The target is a tetratricopeptide repeat protein from Pseudomonadota.

Target sequence: MTQGKIADILQARGQLEEALRIRTEELPVYERLGDVRSKAVTQGKIADILQARGQLEEALRIRTEEELPVYERLGDVRELLVCRAKIALNLLARKAPDDRQPANILLCLALAEAQRLGLPEAGQIAQILNHFEMDCGGAPLQPSGTANADQ

Starting nanobody, numbered sequentially along the chain: QVQLQESGGGLVMTGGSLRLSCAVSGRTVVLFLMAWFRQAPGKEREFVSGMNVLTGRTYSADSVKDRFTISRDKTKNTVYLQMNSLKPEDTAVYYCAASTRSVAYGYNRPGAYDYWGQGTQVTVSS

The predicted pose of the binder on its target:
Amino acid sequence: MTQGKIADILQARGQLEEALRIRTEELPVYERLGDVRSKAVTQGKIADILQARGQLEEALRIRTEEELPVYERLGDVRELLVCRAKIALNLLARKAPDDRQPANILLCLALAEAQRLGLPEAGQIAQILNHFEMDCGGAPLQPSGTANADQ
Amino acid sequence: QVQLQESGGGLVMTGGSLRLSCAVSGRTVVLFLMAWFRQAPGKEREFVSGMNVLTGRTYSADSVKDRFTISRDKTKNTVYLQMNSLKPEDTAVYYCAASTRSVAYGYNRPGAYDYWGQGTQVTVSS
Repeated sequence: MTQGKIADILQARGQLEEALRIRTEELPVYERLGDVRSKAVTQGKIADILQARGQLEEALRIRTEEELPVYERLGDVRELLVCRAKIALNLLARKAPDDRQPANILLCLALAEAQRLGLPEAGQIAQILNHFEMDCGGAPLQPSGTANADQ
Repeated sequence: QVQLQESGGGLVMTGGSLRLSCAVSGRTVVLFLMAWFRQAPGKEREFVSGMNVLTGRTYSADSVKDRFTISRDKTKNTVYLQMNSLKPEDTAVYYCAASTRSVAYGYNRPGAYDYWGQGTQVTVSS
């Protein structure tokens, strides 16, 4: 059983401190290997644990500063849409009214990409939008950095 | 379409203070980074101070980190640059910039930013 699978099991059992320790010890291994994708994925799993522990600001820092930039650089569309949805949930967990609009935009971007790719995440994202009483206004959204001539 | 509008520039004596404002409008995307850049005559545009607008974490060039503070008012959708202890070498056109990309490694490079304001002149006299 790999260390990553051990940490997944520990997190599911609520043993968040030990899961966090294992994930944190994985980071220097990926850094030495130059494996920027695995490092970003591991950072995302660390952020999931931190958010579960109530450390919302550090989780958000990792997702926006350590994880998302890597997926943008690599063009990893699936990881990018998942990360955007997780950032939105992180913002909503802070329960600040000003976070609602950016969270809604990120969920709608993630939904559009998941639908375009036929991914099961589309259903999960739609349920999140319904739970928070959000919608996407029916208009198509564009990813960052892509110009769109709105119709 | 994001629009950025700077204000607050002007003439000030050495040792004085100014507060620049950058009003953000037309938001249909999430901005991850906002920053202030400046450009003196004959020089390249250089990074001054920036912010991860979702977390509030700030970054500043070493030359200004003890004198300039970036901040944000979410309710007014406005980013500020408080400039204290101004020196003649701070004379420049100051630009507000914003990015819809999360480019933490390149936050100090103009190419990281998708939107730019028109600039506001700051002149520090002896």

All structures and outcomes here are computed predictions, not experimental measurements.

In the binder's CDR2, Leu54 makes a backbone hydrogen bond to target Arg94. Does L54Y enhance binding?

Prediction: No, it reduces binding, and the starting design remains the incumbent. Tyr54 keeps the hydrogen bond and lies against target Leu91 and Pro102. These added contacts do not explain the loss, though a rigid, polar-tipped ring may fit here less comfortably than leucine.

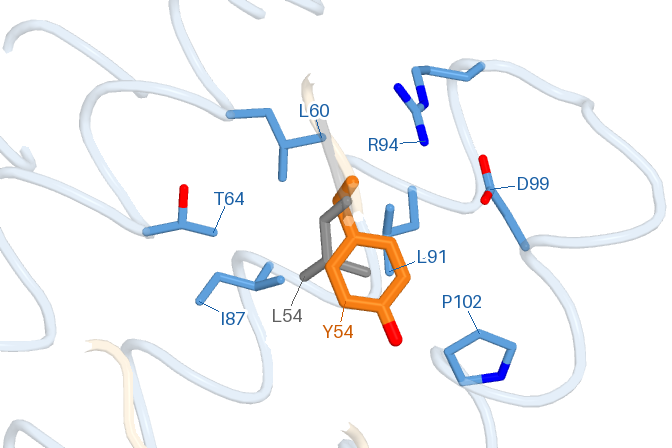
L54Y near target Leu91, Arg94 and Pro102, with the old side chain gray, the new one orange and target residues blue. Only one of the repeated predictions is pictured each time, with dashes for its possible hydrogen bonds; the text goes by what most predictions agree on, which may be fewer bonds.

Binder Arg27, in CDR1, grazes target Gln101. Binder Arg57, in CDR2, forms a salt bridge with target Glu65 while resting against the like-charged Arg61. What do R27F and R57Q together do to binding?

Prediction: They impair it severely. Phe27 still only grazes Gln101, and Gln57 barely reaches Glu65. The lost salt bridge is the likelier cause, but the two changes are not tested separately.

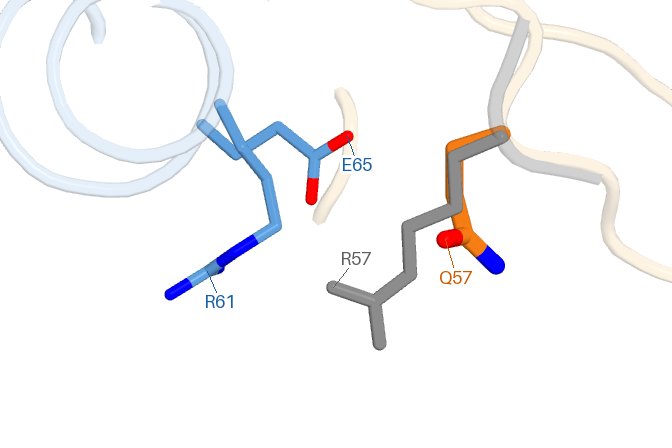
R57Q beside target Arg61 and Glu65.

In CDR3, binder Tyr105 rests against target Arg73. What happens to binding when the binder carries Y105F?

Prediction: Binding probably stays level, and the incumbent stands. Phe105 only brushes Arg73, which suggests that neither the hydroxyl nor close contact there contributes much.

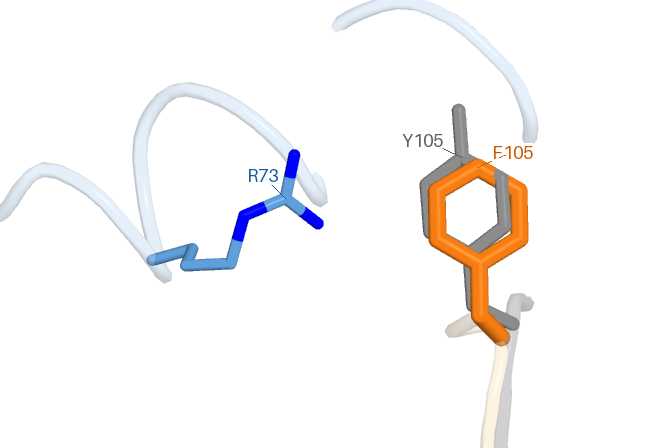
Y105F beside target Arg73.

Binder Ser102, also in CDR3, sits against the target's helical Leu68 and Pro69, and its backbone hydrogen-bonds to Glu72. Does the S102N variant lose affinity?

Prediction: Yes, a great deal. Asn102 still touches Pro69 and finds a hydrogen bond to Glu72, but the backbone bond and the Leu68 contact are gone. The larger side chain probably keeps the loop from settling close to the helix.

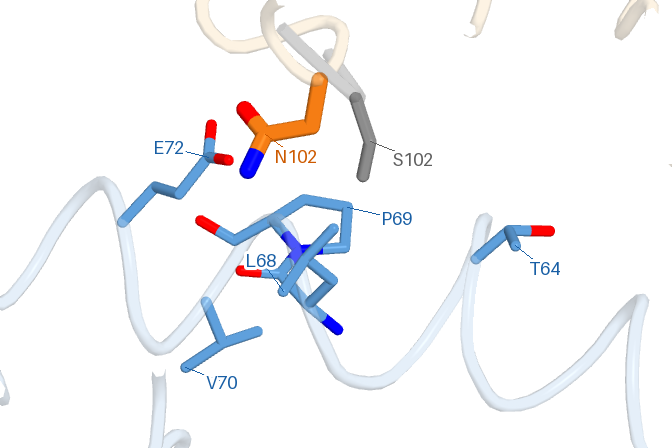
S102N among target Leu68, Pro69 and Glu72.

Take the same serine, with its contacts to target Leu68, Pro69 and Glu72. Does S102A bind better or worse than the incumbent?

Prediction: Better, and it becomes the incumbent. Ala102 keeps all those contacts, including the backbone bond, although binder Thr55 loses its contact with target Arg61. A methyl group probably suits this tight, nonpolar spot better than a hydroxyl that must shed water to enter.

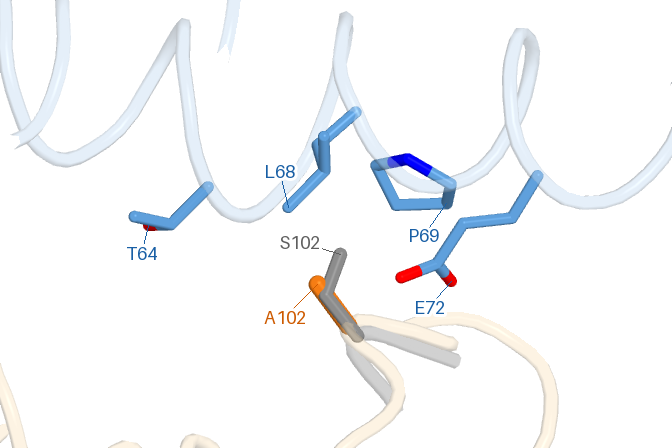
S102A among target Leu68, Pro69 and Glu72.

Binder Leu54 now touches target Leu91 as well as bonding to Arg94, while binder Tyr105 only skims Arg73. How is binding affected by L54Y with Y105D?

Prediction: Negatively. Tyr54 again adds contact with target Pro102, Asp105 has no steady partner, and binder Thr55 regains target Arg61. Since L54Y is also unfavorable alone, it is the likelier cause.

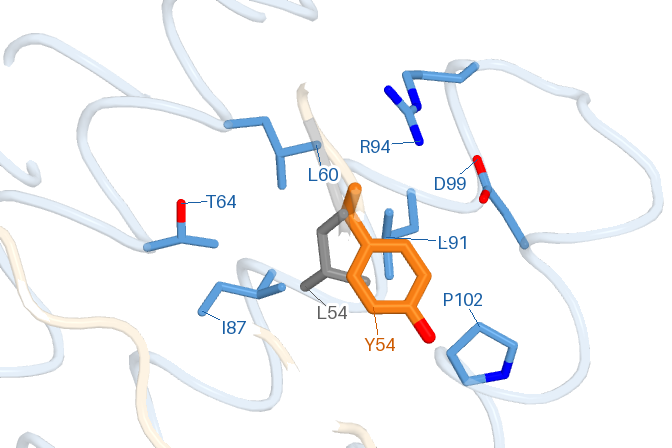
L54Y near target Leu91, Arg94 and Pro102.

In CDR1, binder Val30 nestles against target Pro102, Ile105 and Leu106. Does V30N enhance binding?

Prediction: No, it reduces binding sharply. Asn30 makes only glancing contact with target Ile105 and Leu109. This hydrophobic patch offers an amide little to bond with, so the binder probably gives up good packing for nothing in return.

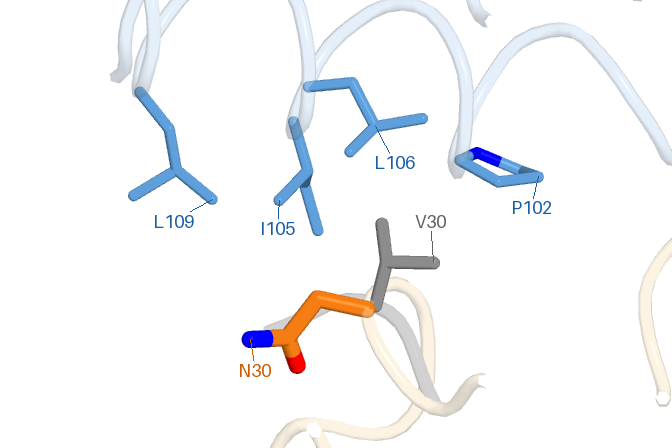
V30N near target Pro102, Ile105, Leu106 and Leu109.

Binder Arg57 lies along target Arg61 and Glu65, forming a salt bridge with the latter, and binder Tyr105 skims Arg73. What do R57N and Y105F together do to binding?

Prediction: They impair it. Asn57 hardly reaches either residue, and Phe105 has no steady contact. Y105F alone is neutral in the starting design, which points to position 57: a short, uncharged amide cannot replace the salt bridge.

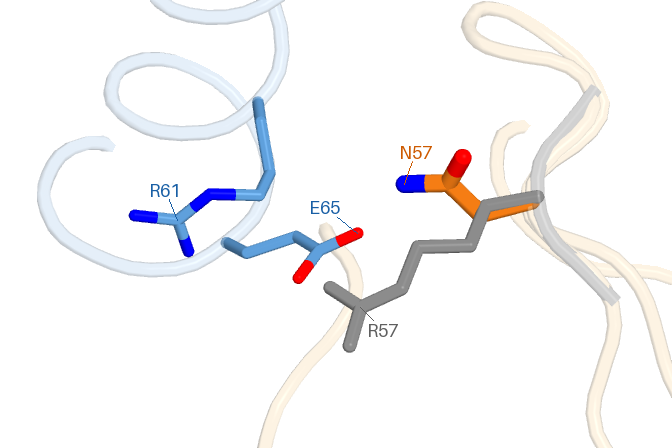
R57N beside target Arg61 and Glu65, with the old binder laid onto the new pose.

Binder Arg101, in CDR3, leans on target Glu72. What happens to binding with R101V?

Prediction: Binding probably deteriorates, and by a lot. Val101 scarcely touches Glu72. A short, branched side chain seems unable to cover the surface that arginine reaches.

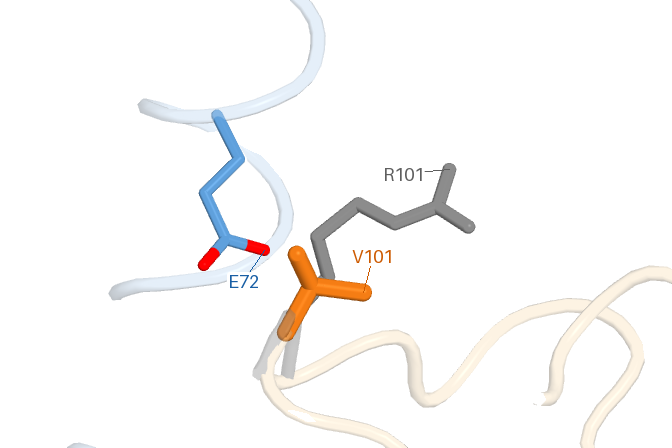
R101V beside target Glu72.

Binder Ala102 fits against target Leu68 and Pro69, with its backbone bonded to Glu72. Does the A102V variant lose affinity?

Prediction: Yes, heavily. Val102 touches target Thr64 and Pro69 but loses Leu68 and the backbone bond. Contacts gained elsewhere, by binder Val29 and Thr100 with target Gln142 and by binder Thr55 with target Arg61, do not compensate. Even valine appears too bulky here.

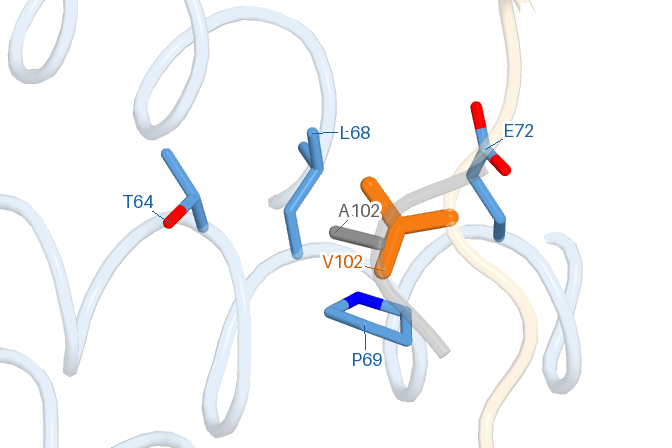
A102V among target Thr64, Leu68, Pro69 and Glu72.

In CDR2, binder Asn52 hydrogen-bonds to target Thr64 and Glu65. Does N52R bind better or worse than the incumbent?

Prediction: Better, so it takes over as the incumbent. Arg52 lies against Glu65 and forms a salt bridge with it. That charge pairing apparently outweighs the loss of the asparagine's bonds, of binder Tyr59's hydrogen bond to Glu65, and of binder Phe32's contact with Thr64.

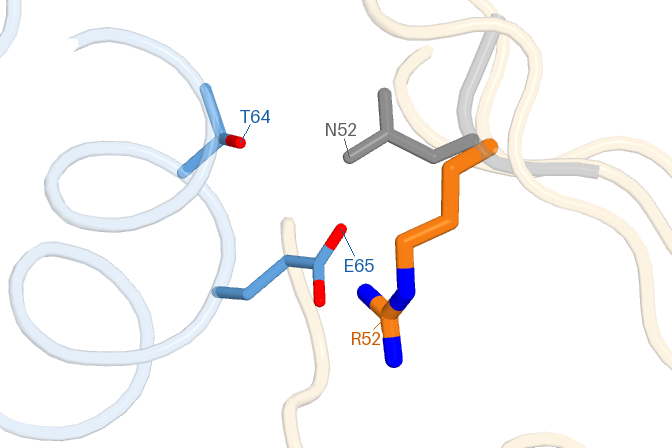
N52R beside target Thr64 and Glu65.

Binder Thr28, in CDR1, rests on target Ile105. How is binding affected by T28D?

Prediction: It isn't, really, and the incumbent stays. Asp28 only brushes Ile105. This contact seems far less important than the one binder Val30 makes with the same patch.

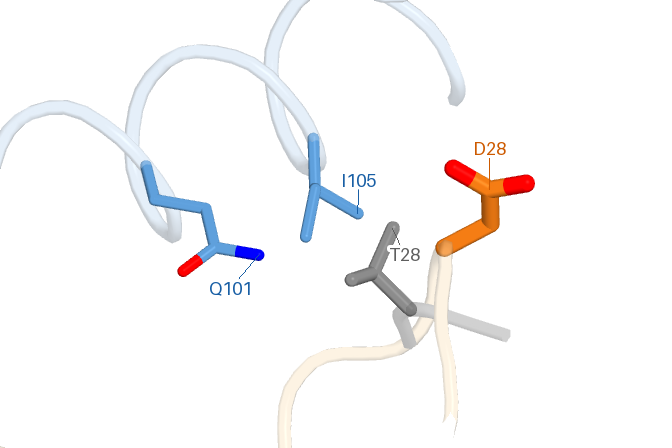
T28D near target Gln101 and Ile105.

In CDR3, binder Val103 lightly touches target Pro69 and Glu72, and binder Gly106 has no steady contact. Do V103L and G106N together enhance binding?

Prediction: No, binding is essentially unaltered. Leu103 touches the same residues just as lightly, and Asn106 finds no lasting partner. Both side chains probably face mostly solvent.

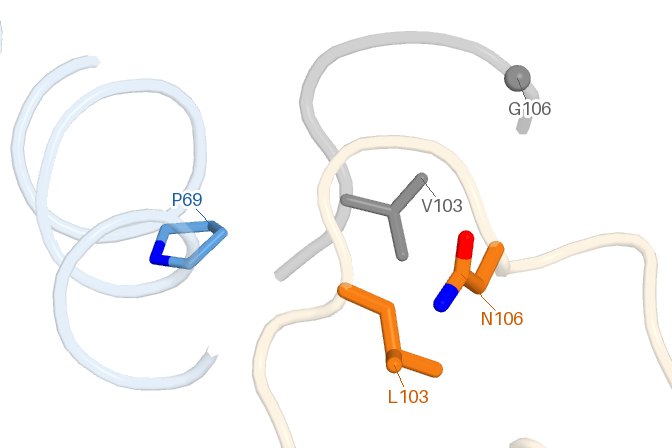
V103L and G106N, with target Pro69.

Stay with binder Val103 and its faint contacts with target Pro69 and Glu72. What does V103K do to binding?

Prediction: It leaves binding about unchanged, and Val103 stays. Lys103 grazes the same residues and forms no salt bridge with Glu72. An opposite charge nearby seems to offer little unless it is positioned to pair.

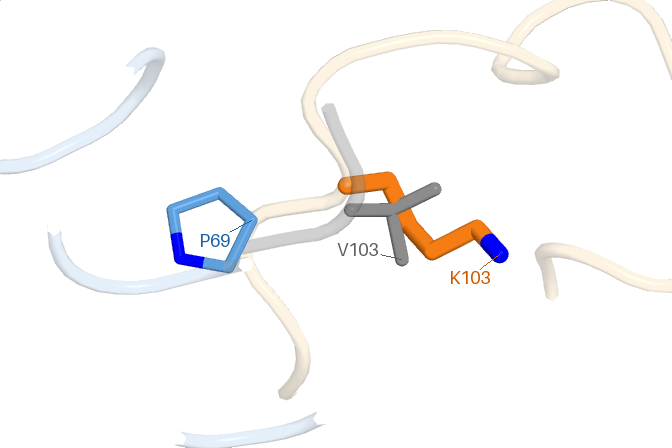
V103K beside target Pro69.

Further along CDR3, binder Ala104 sits against target Pro69, while binder Tyr105 now has no steady contact. What happens to binding with A104G and Y105D?

Prediction: Binding probably improves, and both changes enter the incumbent. Gly104 only skims target Glu65 and Pro69, and Asp105 has no steady partner, but binder Val103 gains a backbone hydrogen bond to target Glu72. The loop may be settling more favorably, perhaps through glycine's flexibility, though neither change can be credited alone.

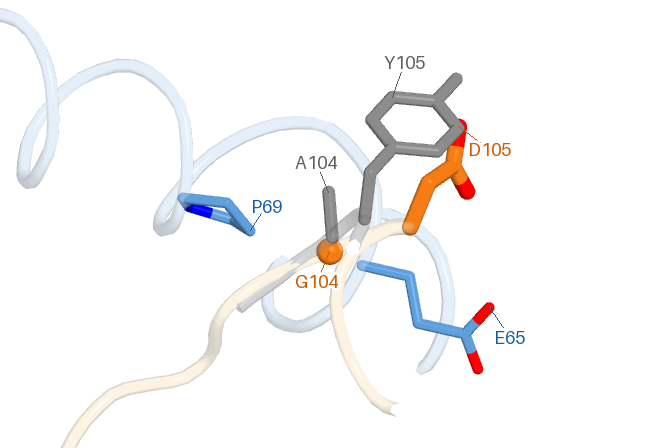
A104G and Y105D, with target Glu65 and Pro69.

Binder Arg52 lies against target Glu65 in a salt bridge. Does the reversion R52N lose affinity?

Prediction: Yes, affinity is lost, so arginine stays. Asn52 recovers its hydrogen bonds to target Thr64 and Glu65, while binder framework residue Lys74 loses contact with target Asp98. The comparison again suggests that a charged partner serves Glu65 better than a neutral one.

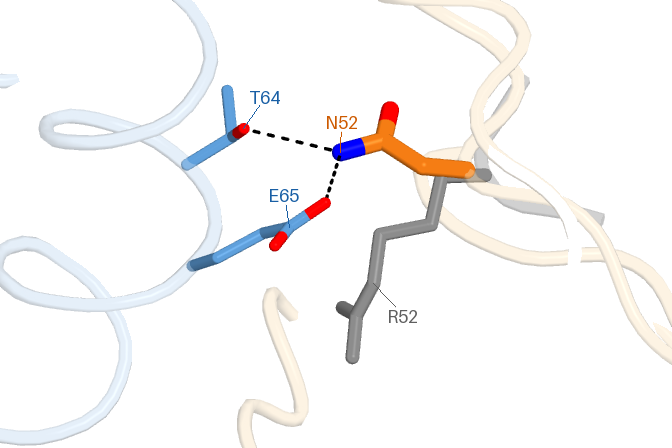
R52N beside target Thr64 and Glu65.

Return to binder Arg101, which leans on target Glu72. Does R101F bind better or worse than the incumbent?

Prediction: Neither, it is about the same, and Arg101 is kept. Phe101 still lies against Glu72, although binder Phe32 loses target Leu106 and binder Val103 loses its backbone bond. With phenylalanine tolerated and valine costly, reach appears to matter more than charge here.

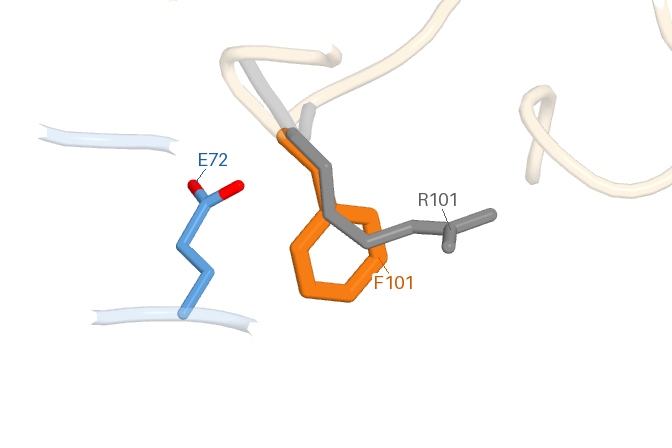
R101F beside target Glu72.

Binder Ala102 still touches target Leu68 and Pro69 and bonds through its backbone to Glu72. How is binding affected by A102F?

Prediction: Very negatively. Phe102 reaches target Thr64, Leu68, Ile87 and Leu106, but the backbone bond goes and the whole binder shifts. Binder Val30 trades target Leu106 for Gln101, binder Phe32 loses target Leu68, and binder Lys74 loses target Asp98. The ring probably makes room for itself at the expense of the surrounding interface.

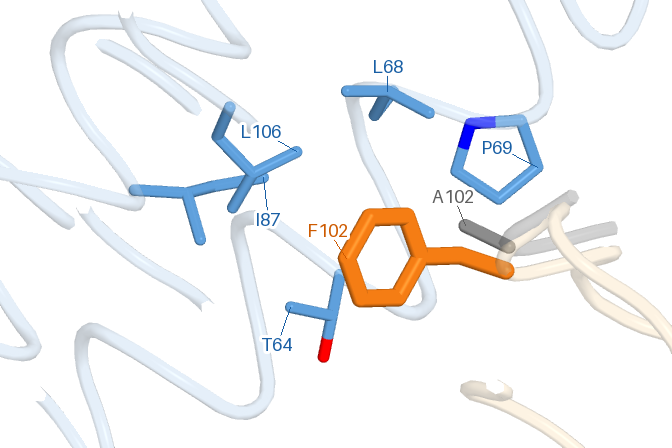
A102F among target Thr64, Leu68, Ile87 and Leu106, with the old binder laid onto the new pose.

The best design overall carries N52R, S102A, A104G and Y105D. It is predicted to bind far better than the starting nanobody, with a confidently modelled interface.

Its sequence: QVQLQESGGGLVMTGGSLRLSCAVSGRTVVLFLMAWFRQAPGKEREFVSGMRVLTGRTYSADSVKDRFTISRDKTKNTVYLQMNSLKPEDTAVYYCAASTRAVGDGYNRPGAYDYWGQGTQVTVSS

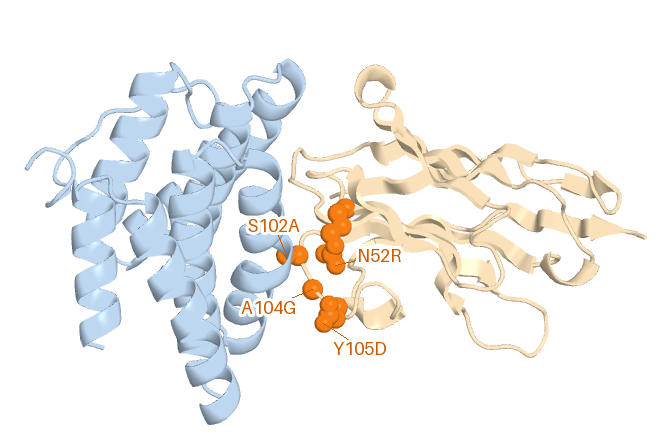
The whole final complex, with the target pale blue, the binder pale orange and side chains that differ from the start as orange spheres.

So what does this target want from a binder? On its largely helical binding surface, the predictions favor positive partners for target Glu65, supplied by binder Arg52 and Arg57. They favor nonpolar cover for the hydrophobic patch, with binder Val30 on target Pro102, Ile105 and Leu106. Binder Phe32, never varied, extends that cover across target Thr64, Leu68 and Leu106. Binder Leu54 is preferred to tyrosine beside target Leu91 and Arg94.

In CDR3, the predictions favor a large side chain at 101 to reach target Glu72, and a very small one at 102, with alanine the best of those tried. Gly104 and Asp105 are favored as a pair, and with them the backbones of both 102 and 103 bond to Glu72. Binder positions 28, 103, 105 and 106 appear tolerant of the changes tried.

The predictions argue against anything larger than serine at binder position 102, a short branched residue at 101, a polar amide at 30, and neutral amides at 52 and probably 57. Extra contacts are not expected to help when they cost the close fit against the target's helix.